# A helical minibinder against a Bet v I/major latex protein domain

The starting design is a minibinder that lays two helices across its target, a Bet v I/Major latex protein domain-containing protein from Rosales. All structures and binding outcomes described here come from computation, and none has been measured.

Target sequence: MAELAKLDAHVEITTSADKFFGFFKDNLHTLVQMFPQNVKSFEVLGGGGIKTGSVTYWKYNVTGTPETAEVIVQSLDEVNKSINFVVLGGDILDLYNSFKAKLHVIPSAQGGSLVKWNVEFEKADENDPNPEHHVNFAVKMSKGLDTYLSRH

Starting binder sequence: SLEEEEREELKEEMEEIMERYGERLQGFYAVRRERKRERRRARREGEGGEELDEEEEEEFEAIDREFEEKKTALIEELQEEIQAIAELLQ

Backbone model:
């Protein structure tokens, strides 16, 4: 009997919530240039930025072994600055029966933003590790985007 | 423009669609994981981890191709259904 589990992470950034969220949803393709050791390719089916219903195809390496993921945007809320991602397929589902992630960007009292990542997953095998590498990369990517946006 | 109640009904419909397709895809991947275990077991029984012969490899490859075709079709169907509802919510 598999049990749903969660991992959470957050990072404070200097970029405003509007600017970070807007850039994130429209420019994920830049991750290939910004993090070439981690993101080998990224595609939005049909092209463009992401929106509710977008299917994205990823080739990436955050564990030391190349993996693929096919991910749909279940919902994108521009007002609340949140995105719910659901993994539909790929090598990642060799390890997980289910894998969902949520991004939520909240204005910070310090003038920037708080970027929150929540992952909900069910392991396919109880002996497989939790997806800490995936969460760690989400944090790394968020920090890298903040640094990029602070200069532009 | 949509009333708030209509918007909530559409969001619930999207969640139901996502769950239905998610269960189908989850079932596909459970079968894929079992097939990978079978392939590994076959190689171990072939002494010293010997490679499968050409006929055996083609059989596994054919199954993989069929899996990918069905998966892709399901993903595309899901995307179309979700996007149709998402446009109503815009």

The binder's Met18 and Leu25 on helix 1, with Ile75 and Leu78 on helix 2, cover a largely hydrophobic patch of strands that includes the target's Val55, Ile72, Val86 and Leu88. Further along helix 1, the binder's Tyr29, Arg32, Arg33 and Lys36 face the target's stretch from Gly89 to Asn97, which carries the acidic Asp91 and Asp94. Toward the end of helix 2, the binder's Ile82, Gln83 and Ala86 lie against the target's Thr52 and Gly53.

## The target's strands and the Thr52 loop

Does M14R leave the binder's predicted affinity intact?

Result: Predicted affinity actually increases. On helix 1, Met14 rests against the target's Thr52, whereas Arg14 lies against the target's Gln74. A long, charged side chain may suit this polar edge better than methionine does, but no salt bridge appears, and helix 2 loses contact with the target's Glu70 and Leu45, so the contacts do not fully explain the gain. M14R is carried forward.

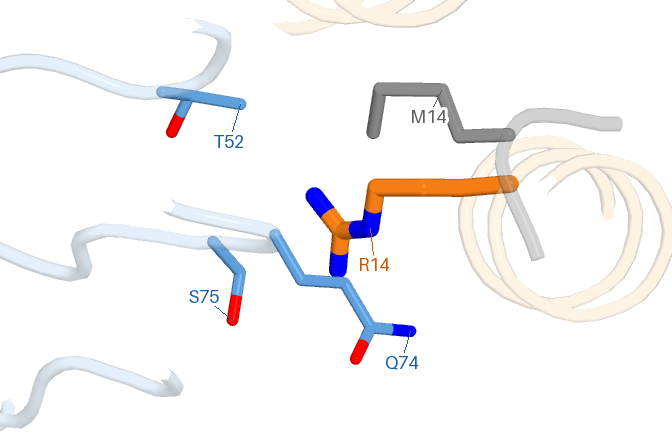
M14R near the target's Thr52, Gln74 and Ser75, with the old side chain in gray, the new one in orange and target residues in blue. The close-ups each come from a single predicted structure, whose polar contacts are dashed; the text follows the consensus of the predictions, so the two can differ.

Between the I75M variant and the best design so far, which is expected to bind more strongly?

Result: The best design so far, by a wide margin. Ile75, on helix 2, touches the target's Val55 and Leu88, but Met75 keeps only Leu88. The binder's Met18 also loses the target's Val86. Methionine is hydrophobic too, so the likely problem is shape: a flexible, unbranched chain may fill this spot less well. Ile75 stays.

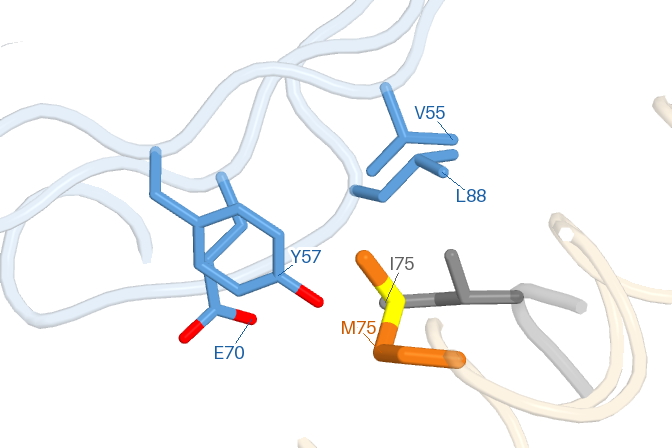
I75M with the target's Val55, Tyr57, Glu70 and Leu88.

## Helix 1 and the target's Gly89 to Asn97 stretch

Does Y29N+R32H improve predicted binding?

Result: Yes. Tyr29 contacts the target's Gly89 and Leu93 and hydrogen bonds to the Gly90 backbone. The smaller Asn29 keeps Leu93 and bonds to the Leu88 backbone instead, a job well suited to an amide. His32 gives up the salt bridge from Arg32 to the target's Asp94 and finds no lasting partner, while the binder's Lys36 gains a salt bridge to Asp91.

Neither substitution is tested alone, so the credit cannot be divided. Both are carried forward, although Arg14 loses its contact with the target's Gln74.

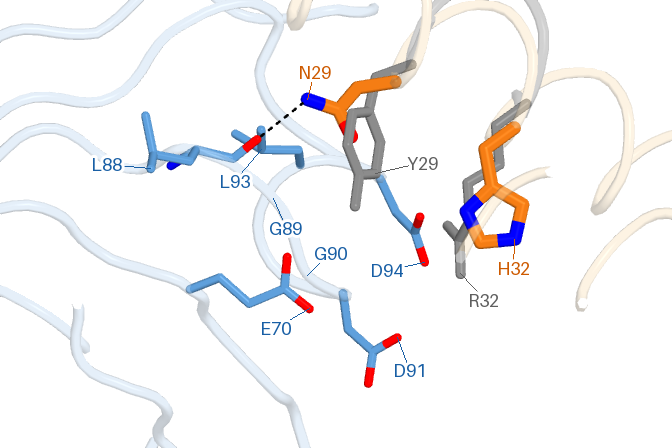
Y29N+R32H with the target's Glu70, Leu88, Gly89, Gly90, Asp91, Leu93 and Asp94.

If you tried K36S, what would you anticipate for binding?

Result: Essentially no predicted change. Lys36 forms salt bridges with the target's Asp91 and Asp94, whereas Ser36 only hydrogen bonds to Asp94. The binder's His32 picks up a hydrogen bond to Asp91, which may compensate. Salt bridges on a protein surface also often add little, because water competes for the charges. With nothing gained, Lys36 stays.

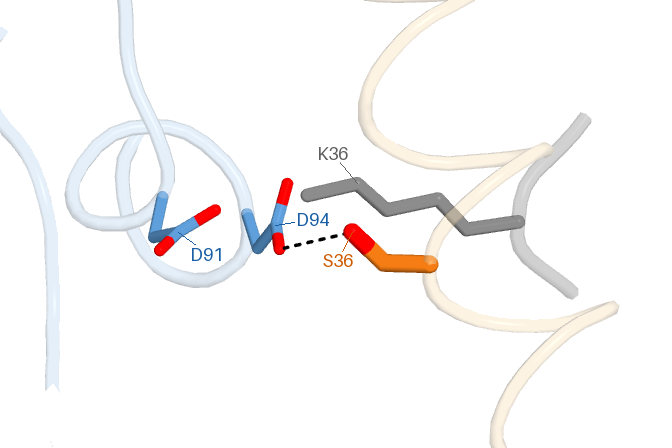
K36S with the target's Asp91 and Asp94.

What consequence does R33L have for binding?

Result: Predicted binding becomes much weaker. Arg33 hydrogen bonds to the target's Leu93 backbone and to Asn97, and lies against Asp94 and Ala124. Leu33 merely grazes Asn97, the binder shifts, and its Asn29 loses the target's Leu93. Leucine is shorter and has no side-chain hydrogen bond donor, which suggests that arginine's reach and polar tip help fix helix 1 in place. Arg33 stays.

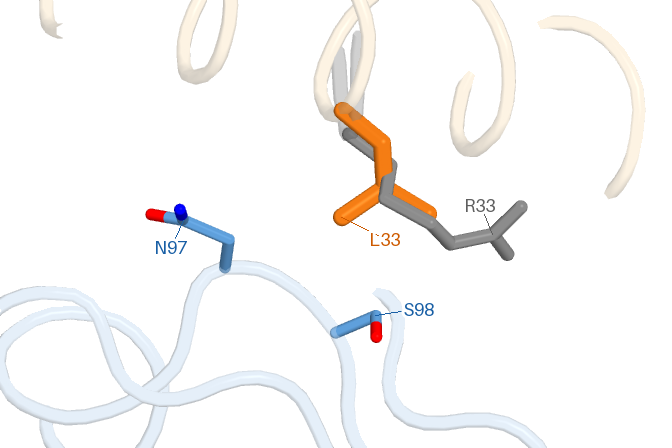
R33L near the target's Asn97 and Ser98, with the old binder laid onto the new pose.

## Positions along both helices

Does K71H preserve the binder's predicted affinity?

Result: Yes, it is about the same. On helix 2, Lys71 forms a salt bridge with the target's Glu70. His71 instead hydrogen bonds to Glu70 and to the Leu88 backbone. One polar arrangement seems about as useful as the other, and Lys71 is retained.

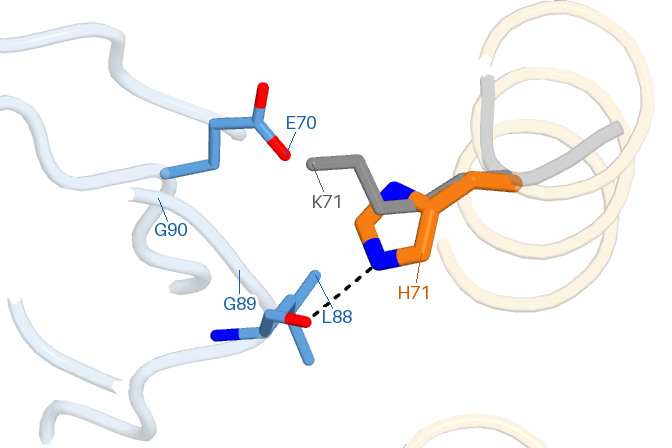
K71H with the target's Glu70, Leu88, Gly89 and Gly90.

Rank R33Y+I82L against the best design so far: which should bind more strongly?

Result: The best design so far is predicted to be far stronger. Tyr33 touches the target's Gly90, Leu93 and Asp94 and bonds to the Gly90 backbone, but lacks arginine's hydrogen bonds to Leu93 and Asn97. On helix 2, Leu82 keeps the target's Gly53 and trades Thr52 for Ile72.

The binder's Arg37 and Arg40 now reach the target's Asp94, yet do not rescue the variant. Given R33L, losing Arg33 is a plausible cause, though I82L may contribute. Neither is kept.

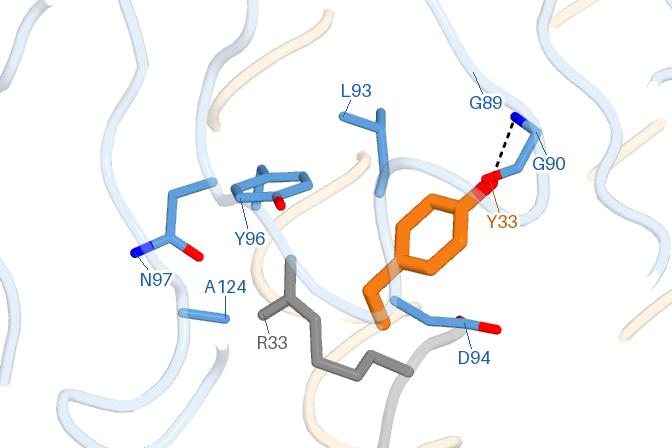
R33Y with the target's Gly89, Gly90, Leu93, Asp94, Tyr96, Asn97 and Ala124.

Is A86S expected to improve binding?

Result: No, it is roughly neutral. Ala86, near the end of helix 2, sits against the target's Thr52, and Ser86 only brushes it. The binder's Gln79 and Gln83 also lose their contacts with the target's Gly53, while Gln79 gains Leu45. This rim appears to tolerate some rearrangement, and the new hydroxyl finds no target partner. Ala86 stays.

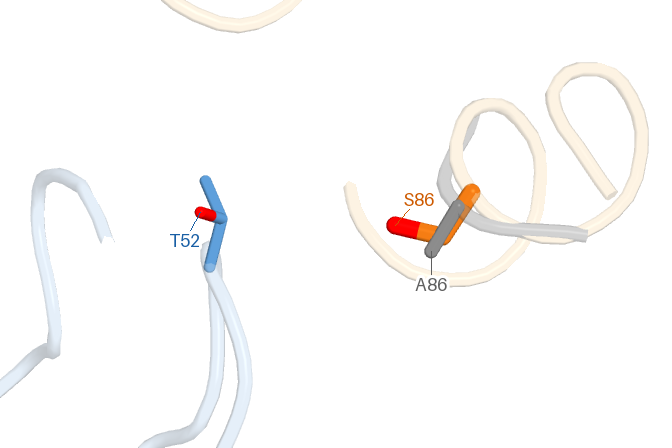
A86S beside the target's Thr52, with the old binder laid onto the new pose.

What would you anticipate from R33H+L78F?

Result: A steep decline in predicted binding. The variant cannot be placed reliably on the target, so its new contacts are unknown. Histidine is too short to copy the reach of Arg33 toward the target's Leu93 and Asn97, and phenylalanine adds bulk where Leu78 meets the target's Ile72 and Leu88. Either could be responsible, and neither is kept.

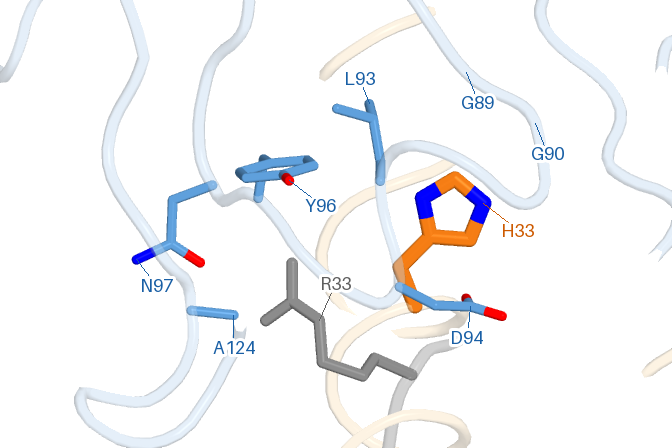
R33H with the target's Gly89, Gly90, Leu93, Asp94, Tyr96, Asn97 and Ala124.

## Around the target's Leu88

What does I75W do to binding?

Result: Predicted binding becomes far weaker. Trp75 keeps isoleucine's contacts with the target's Val55, Glu70 and Leu88, adds Ile72 and hydrogen bonds to Glu70. On helix 1, however, Asn29 loses the target's Leu93 and Arg33 loses its bond to that residue's backbone, though it gains a salt bridge to Asp94. The large ring may disturb how both helices sit, so extra local contact need not mean a better fit. Ile75 stays.

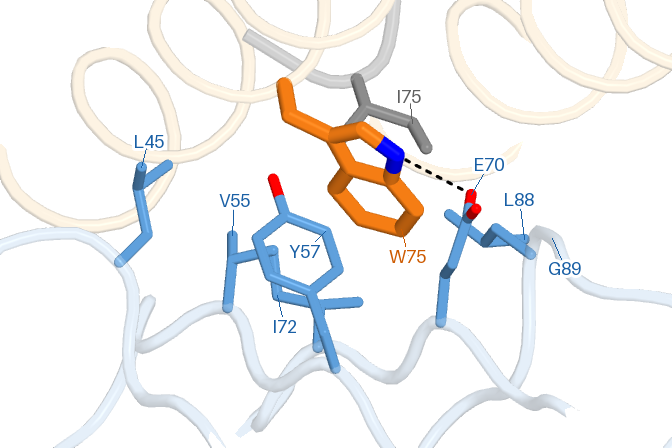
I75W with the target's Leu45, Val55, Tyr57, Glu70, Ile72, Leu88 and Gly89.

Does L78F on its own leave predicted affinity intact?

Result: No, it drops sharply. Phe78 touches the target's Ile72 and Leu88 just as Leu78 does, but the binder's Met18 loses Ile72. The ring may crowd a patch that the two helices share, although the contacts change little for so large a fall. This substitution alone could account for the outcome of R33H+L78F, which therefore says little about His33. Leu78 stays.

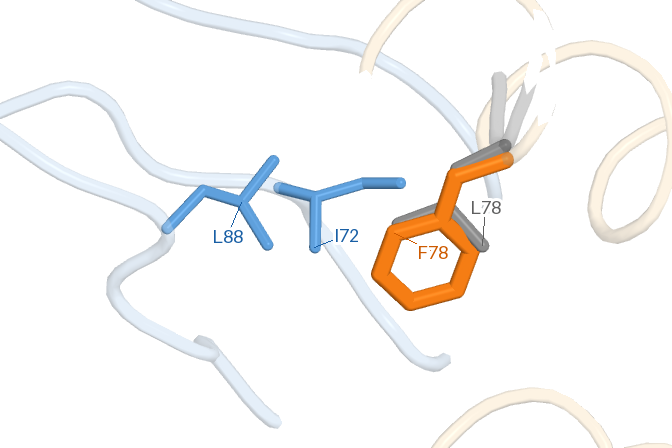
L78F with the target's Ile72 and Leu88.

Which is expected to bind more strongly, the Q26S+K71L variant or the best design so far?

Result: Neither; they look equivalent. On helix 1, Gln26 and Ser26 each only skim the target's Asn97. Leu71 gives up the salt bridge to the target's Glu70 and makes glancing contact with Glu70, Leu88 and Gly89. Together with K71H, this suggests that position 71 does not need a positive charge. Neither substitution is adopted.

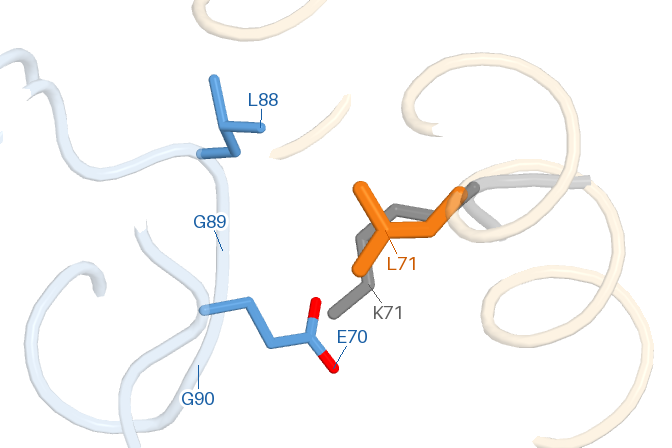
K71L with the target's Glu70, Leu88, Gly89 and Gly90.

Does N29R+L78F improve predicted binding?

Result: No, it makes it much worse, and no dependable bound arrangement emerges. Arginine replaces the short amide that bonds to the target's Leu88 backbone, while phenylalanine again replaces the leucine facing Ile72 and Leu88. Since L78F is very costly alone, the effect of Arg29 cannot be judged. Neither is kept.

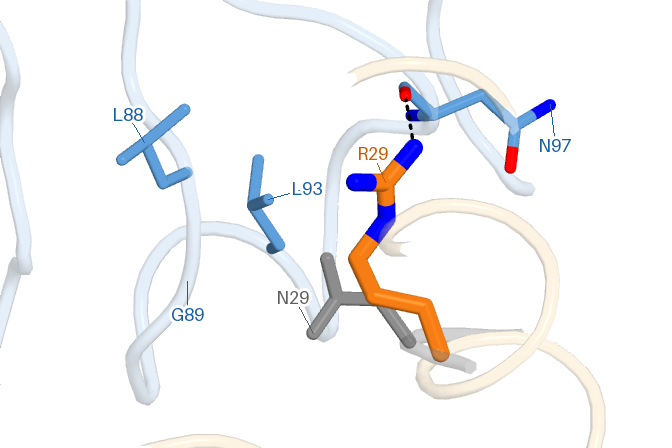
N29R with the target's Leu88, Gly89, Leu93 and Asn97.

If you tried I75T, what outcome would you expect?

Result: A decline in predicted binding, though milder than with methionine or tryptophan. Thr75 keeps the target's Val55 but loses Glu70 and Leu88. The binder's Glu68 no longer sits close to the like-charged Glu70, yet any relief is insufficient. Threonine shares isoleucine's branching near the backbone, which may limit the damage, but it is smaller and more polar. Ile75 stays.

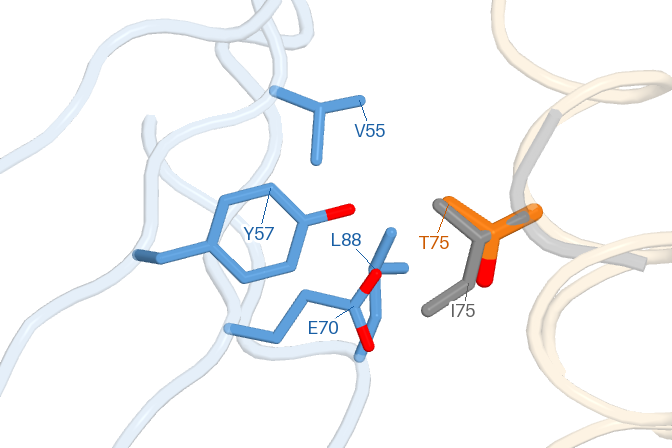
I75T with the target's Val55, Tyr57, Glu70 and Leu88.

What consequence does L78F+Q79M have for binding?

Result: Predicted binding becomes much weaker, and the binder's position on the target is uncertain. Gln79 lies against the target's Val55 and hydrogen bonds to the Gly53 backbone, a bond that methionine's side chain cannot donate. Phe78 again puts a ring where leucine meets the target's Ile72 and Leu88, and could explain the fall by itself. Neither is kept.

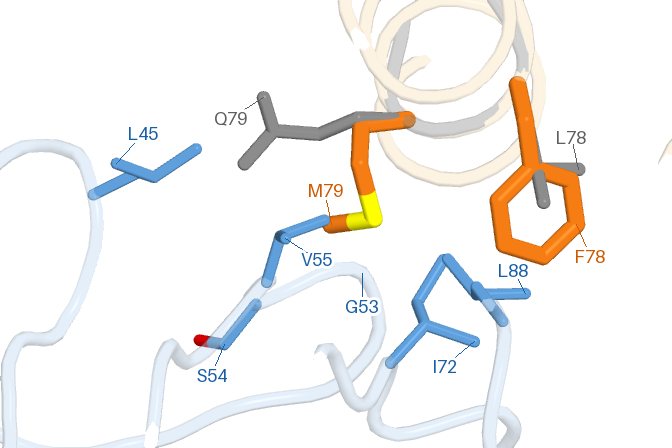
L78F+Q79M with the target's Leu45, Gly53, Ser54, Val55, Ile72 and Leu88, with the variant laid onto the earlier design's pose.

## What the target wants from a binder

The best design overall carries M14R+Y29N+R32H. Its interface is modelled with confidence, and it is predicted to bind better than the starting design.

Final binder sequence: SLEEEEREELKEEREEIMERYGERLQGFNAVHRERKRERRRARREGEGGEELDEEEEEEFEAIDREFEEKKTALIEELQEEIQAIAELLQ

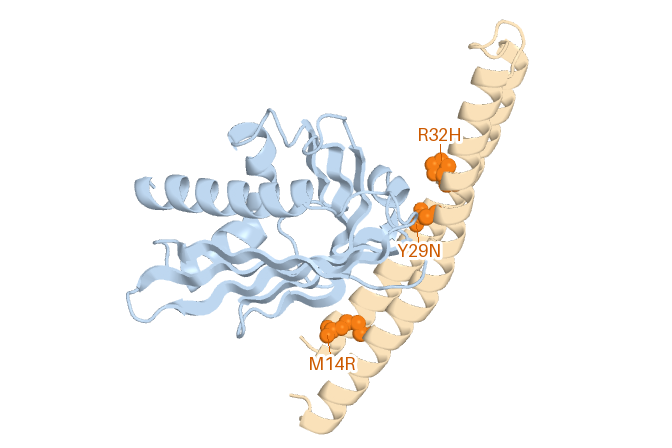
The whole final complex, with the target in pale blue, the binder in pale orange and the side chains that differ from the start as orange spheres.

The predictions favor medium-sized aliphatic side chains over the target's Val55, Ile72 and Leu88. The binder's Ile75 and Leu78 fill that role, flanked by Met18 and Leu25, which were never varied. Avoid aromatic rings at 75 and 78, and avoid methionine or threonine at 75.

On helix 1, the predictions favor Arg33, whose long, hydrogen-bonding side chain reaches the target's Leu93 backbone and Asn97; leucine is a poor replacement. Asn29, which bonds to the target's Leu88 backbone, is favored as a pair with His32. Arg14 is also favored, although neither it nor His32 holds a steady target contact in the final model.

Binder positions 26, 36, 71 and 86 tolerate the substitutions tried, even those that remove salt bridges. The modelled interface appears to depend most on a close hydrophobic fit at 75 and 78 and on the hydrogen bonds of Arg33.